Scientist: The target is a colicin E5 ribonuclease domain-containing protein from Pectobacteriaceae: MLNDPSETMFVLGDVYKEQALEYYGYLRSELLKSKELISNAEKSLIIAIESRKKAEQDKKTADQKLKDEQEKNKGKTPDIKFDDKIRDQLGTRGWTEKDVRDAVSKGAKGSAEDKRSPKKTPPDFLGRNDPASVYGESGKYVVVNDRTGEVVQVSDKNDPEWVDDSRIIWGK

The starting design is a 63-residue minibinder: SLEPLIRYIEDFLDRLKETIRLMSDADIKGKAKMRSIISQVTGVLDIVKSANAVEAIIDYVNN

The two are predicted to dock like this:
């Protein structure tokens, strides 16, 4: 009993030679009408496959650019900059400028994005925020903009309940 | 017979279904278009299967 419901529906009703020929003609006419539908469906599949392939390649290219930037900066002590806000925070959060430079000299331990106000970190022409590196360890870290060298954040070392910024990705 | 066409369309449907599963869930309009295409191609498959079975009946009567 192979596919009996499907085969039964195919031969629903009494099929005589004249009825079968008429029905076959109808089905062939419907198939002719369907040719453009199938052609357009084939084109849509090709477009969808090519769009997916392009997205995969773009991701690979972006990942490689990030990896190259990290390798370029590995073991390098960047020139870092402090604005007035960060300078005012250093002492109250348990840092000196020397402490920050020492942490940076040990190399990045994490990554993040600099998502401060648009005036400080305007997105690039693709709308992407600047990459940032994280130095130190959980609760005792600094975040530095990789493009500008600006210190974006210092954790409060005097706060034992400090919650790390959720945007930080440790390691890599 | 229409068996080769049936197998072509069945394989084509499998490829359509696999492609939609790989598409980003954020591409709501693209996925909806692909589901509509799957529905339409399934309808064509039903027609081809029906034509193939009727053709076999006609061949049997003529022999």

How does it sit?

Colleague: Two binder helices lie against a helical stretch of the target. The first gathers around target L45, while the second runs from target A41 to K17, making mostly nonpolar contacts. All structures and binding effects here are predictions, not measurements.

Scientist: Each trial modifies the best design so far, the incumbent. Where does L16M+V54F stand against the start?

Colleague: Behind it in predicted binding. Binder L16 touches target L45, and binder V54 nestles among target A20, Y23 and Y24. Phenylalanine may crowd that site, but the variant has no reliable pose, and either mutation could be responsible.

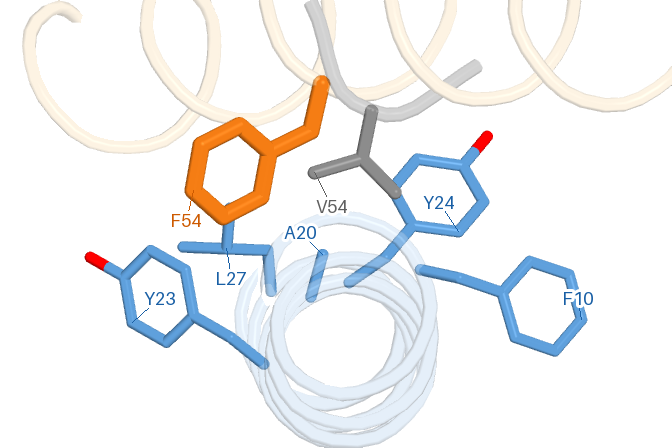
V54F, with the old side chain gray, the new one orange, and target F10, A20, Y23, Y24 and L27 blue. Throughout, dashed lines are the polar contacts of just the one model drawn; the description keeps to bonds found in a majority of the models.

Scientist: Does F12V+A53W reduce the binder's hold?

Colleague: Yes, the predicted hold drops sharply. Binder F12 covers target A41, E42 and L45, whereas binder A53 has no stable contact. Valine may leave a gap, though the pose is uncertain and tryptophan could also contribute.

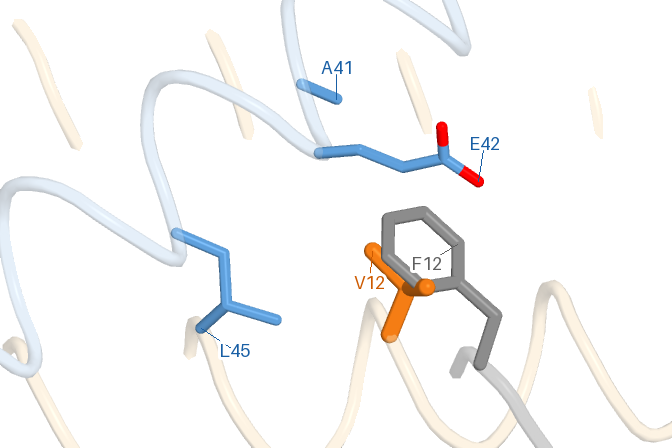
F12V beside target A41, E42 and L45.

Scientist: Would you keep or drop Y8F+R15D?

Colleague: Drop it; modelled binding suffers badly, with no dependable pose. Binder Y8 hydrogen-bonds to target E42, and binder R15 rests on target L45. Phenylalanine lacks the hydroxyl for that bond, and aspartate is probably too short and polar to cover the leucine.

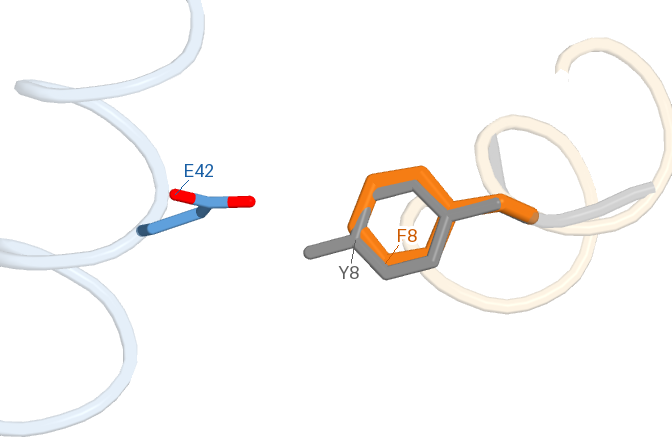
Y8F overlaid on the earlier pose, with target E42.

Scientist: Is binding diminished in Y8R+E55M?

Colleague: Yes, greatly, in the prediction. This replaces two hydrogen-bonding residues: binder Y8, paired with target E42, and binder E55, paired with target Y24. Losing either bond could matter, but the new contacts are unresolved.

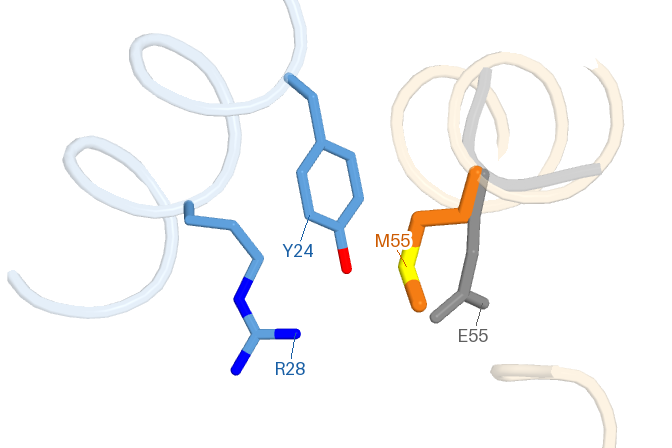
E55M overlaid on the earlier pose, with target Y24 and R28.

Scientist: Where does A53N+I58L stand?

Colleague: Ahead in predicted binding, so both mutations carry forward. Binder L58 meets target A20, L21 and Y24, as isoleucine does, and binder N53 has no steady partner. Binder V61 loses its contact with target K17. Leucine may fit better, but the contacts don't explain the gain.

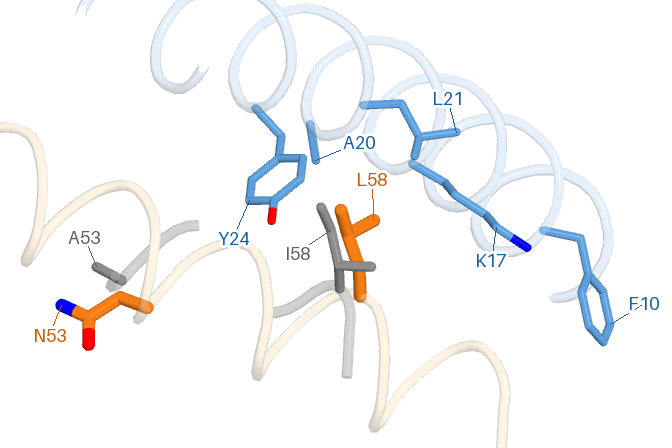
A53N+I58L with target F10, K17, A20, L21 and Y24.

Scientist: Does L58S loosen the new incumbent's hold?

Colleague: Yes, the computed hold is much weaker. Serine keeps none of leucine's contacts. Binder V54 also loses target A20, and binder E55 loses target Y24, although binder A51 gains target L31. This single mutation suggests that nonpolar bulk at position 58 seats its neighbours too.

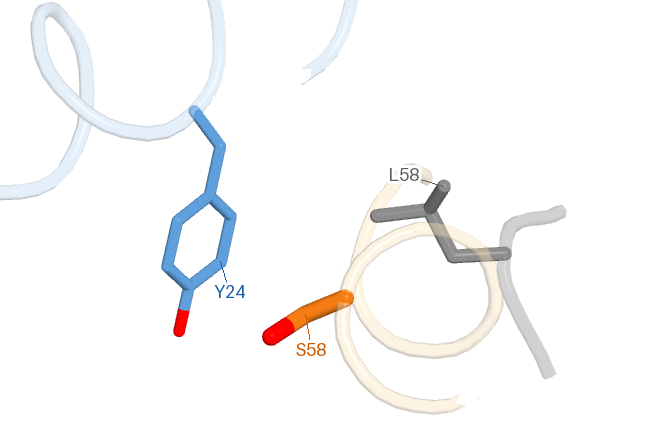
L58S near target Y24, with the old binder overlaid on the new pose.

Scientist: Keep or drop M34Y?

Colleague: Drop it; expected binding falls steeply. In the incumbent, binder M34 lies against target A48. The variant cannot be placed confidently, perhaps because a rigid ring fits poorly where flexible methionine sits.

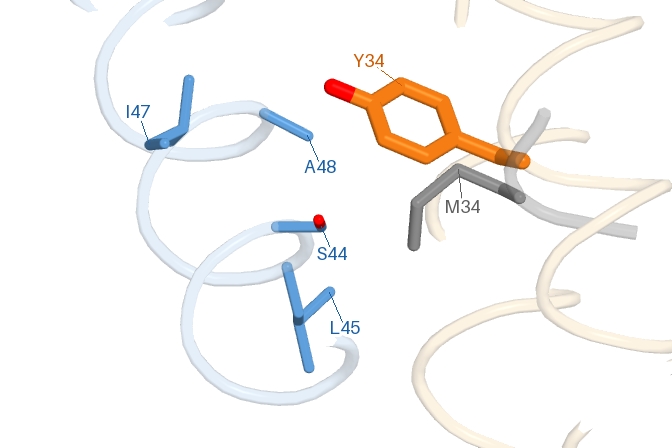
M34Y beside target S44, L45, I47 and A48.

Scientist: Does V44N+E55Q diminish binding?

Colleague: Yes, predicted binding is far weaker, with no settled pose. Binder V44 sits among target S34, L37 and I38, a largely nonpolar patch where burying asparagine may be costly. Glutamine could also alter binder E55's hydrogen bond to target Y24.

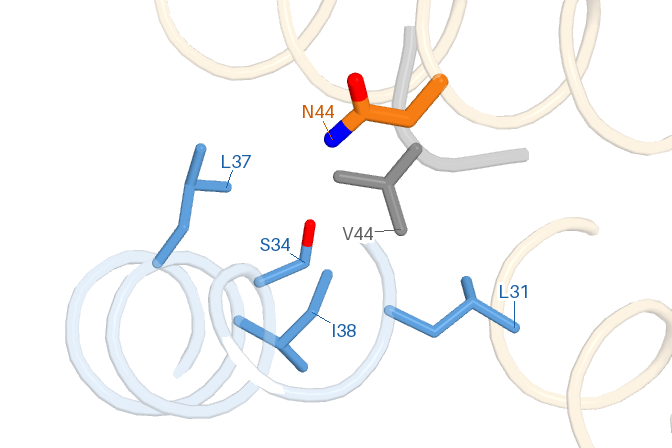
V44N overlaid on the earlier pose, with target L31, S34, L37 and I38.

Scientist: How does L16F+A51W compare with the incumbent?

Colleague: Far behind in modelled binding. Binder L16 contacts target L45, and the small binder A51 tucks against target Y24 and L27. Larger rings could push the helices apart, though there is no trustworthy pose to confirm that.

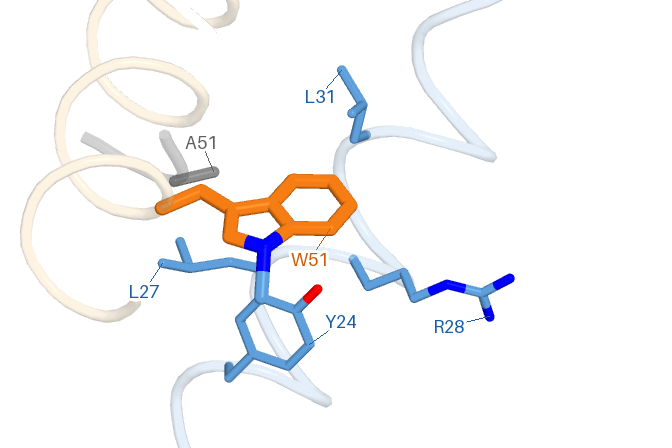
A51W beside target Y24, L27, R28 and L31.

Scientist: Does L16E+I37L reduce the hold?

Colleague: Yes, the expected hold is greatly reduced, and the placement is unclear. Glutamate puts charge where binder L16 meets the nonpolar target L45, while leucine changes the branching where binder I37 meets target A41. Either might disturb packing.

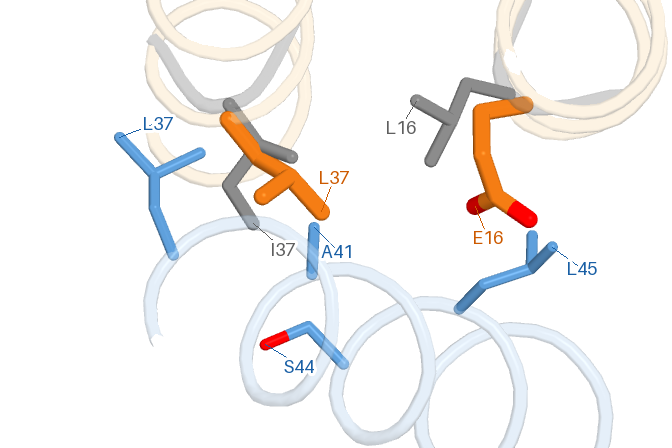
L16E+I37L overlaid on the earlier pose, with target L37, A41, S44 and L45.

Scientist: Would you keep S50F+V54D?

Colleague: No; computed binding suffers heavily, with no reliable pose. Binder S50 touches target L27, and phenylalanine may be too large there. Aspartate would also put charge into binder V54's site among target A20, Y23 and Y24.

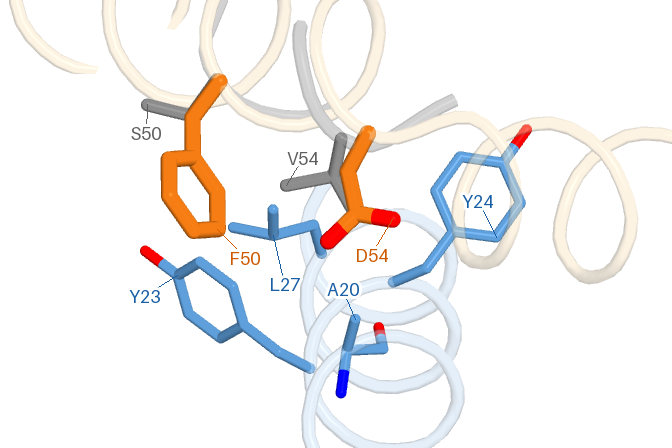
S50F+V54D overlaid on the earlier pose, with target A20, Y23, Y24 and L27.

Scientist: Is binding diminished in I37F+V44H?

Colleague: Yes, severely, by prediction. Binder I37 fits against target A41, and binder V44 against target S34, L37 and I38. The new contacts are uncertain, but rings may suit these sites less than compact aliphatic side chains.

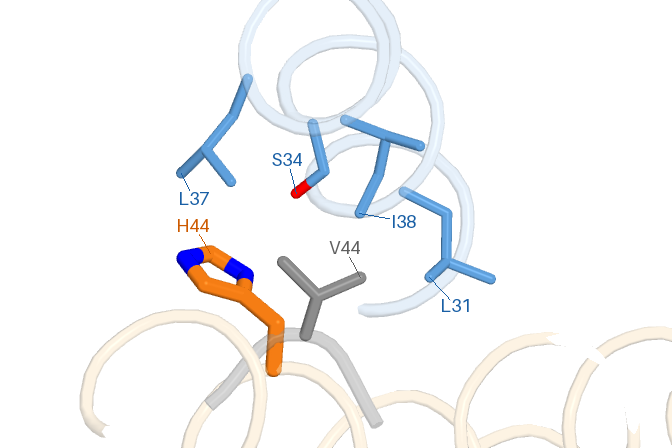
V44H overlaid on the earlier pose, with target L31, S34, L37 and I38.

Scientist: Where does I47Y+N62D stand?

Colleague: Far behind in predicted binding. Binder I47 leans on target E30 and L31, and binder N62 hydrogen-bonds to target K17. Aspartate could in principle pair with that lysine, so tyrosine's bulk is a suspect, but without a clear pose or separate variants the cause stays open.

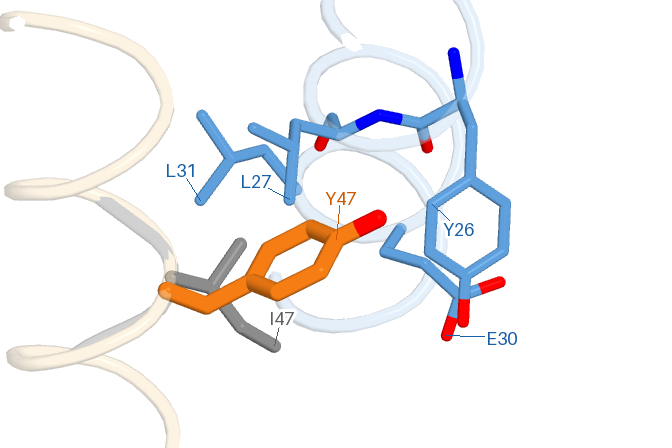
I47Y overlaid on the earlier pose, with target Y26, L27, E30 and L31.

Scientist: Does S50A+I57Y reduce the hold?

Colleague: No, the modelled hold becomes firmer, and both mutations join the incumbent. Binder A50 keeps the contact with target L27. Binder Y57 reaches target A20, whereas isoleucine has no steady partner, and binder V61 regains target K17. Wider coverage and alanine's preference for helices may both help.

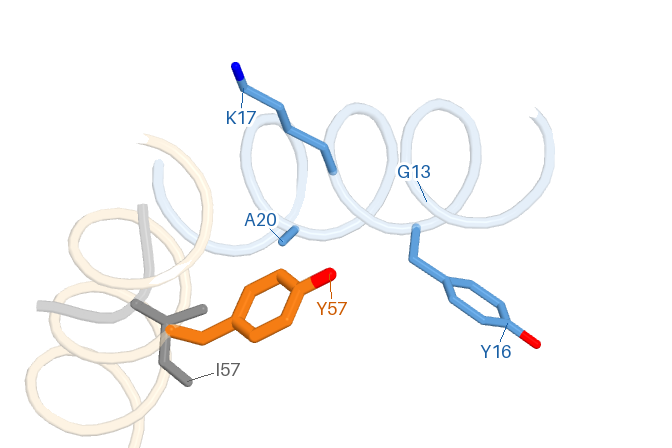
I57Y beside target G13, Y16, K17 and A20.

Scientist: Keep or drop L2V+L16V?

Colleague: Either way; predicted binding hardly shifts, so the incumbent stays. Binder L2, in a loop, only grazes target R28 and L31, and valine there has no stable contact. Binder V16 still touches target L45, and binder M34 gains target S44. A smaller aliphatic residue seems tolerable at binder position 16.

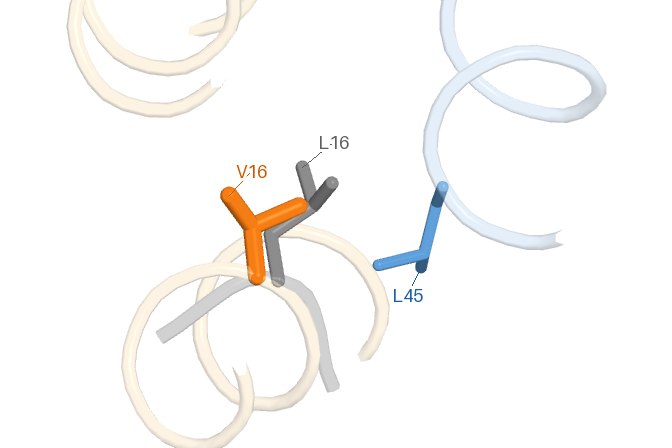
L16V beside target L45.

Scientist: Is binding diminished in T19E?

Colleague: No, it is predicted to be enhanced, and the mutation is kept. Binder T19 touches target L45 and A48. Glutamate retains both, extends to target I49 and R52, and forms a salt bridge with that arginine. Its longer chain probably supplies packing while delivering a complementary charge.

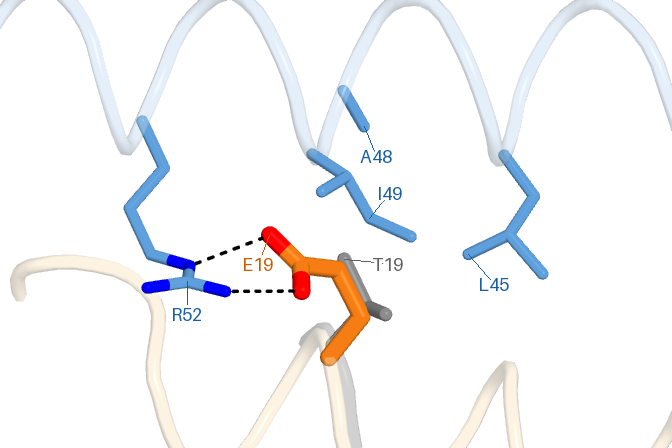
T19E beside target L45, A48, I49 and R52.

Scientist: Which design ranks highest overall?

Colleague: The one carrying T19E+S50A+A53N+I57Y+I58L, with a confidently modelled interface and predicted binding far better than the start's: SLEPLIRYIEDFLDRLKEEIRLMSDADIKGKAKMRSIISQVTGVLDIVKAANNVEAYLDYVNN

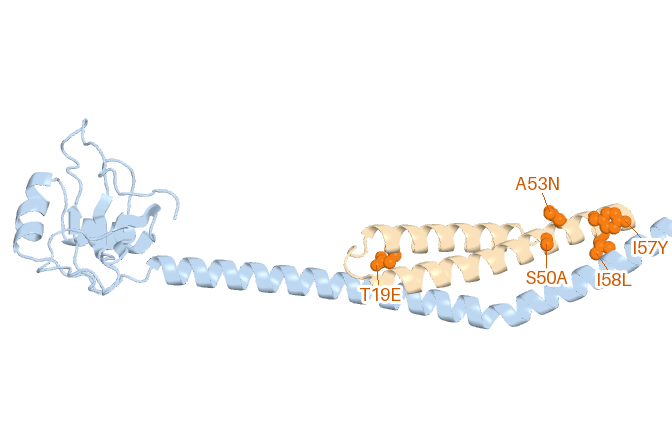
The final complex, with the target pale blue, the binder pale orange, and side chains differing from the start as orange spheres.

Scientist: What does this target want from a binder?

Colleague: The predictions favor a long, closely fitted nonpolar face. On the binder's second helix, that means flexible M34, aliphatic I37, V44, I47, V54 and L58, and small residues at 50 and 51, with Y57 widening the contact. On its first helix, aromatic F12 and leucine or valine at 16 cover target L45. Polar pairs complete the interface: binder E19 with target R52, and binder Y8, E55 and N62 with target E42, Y24 and K17, respectively.

The clearest evidence comes from single binder mutations, which favor glutamate at 19 and disfavor tyrosine at 34 and serine at 58. The paired mutations suggest, less directly, avoiding rings in snug aliphatic sites, polar or charged groups against nonpolar patches, and the loss of existing hydrogen bonds.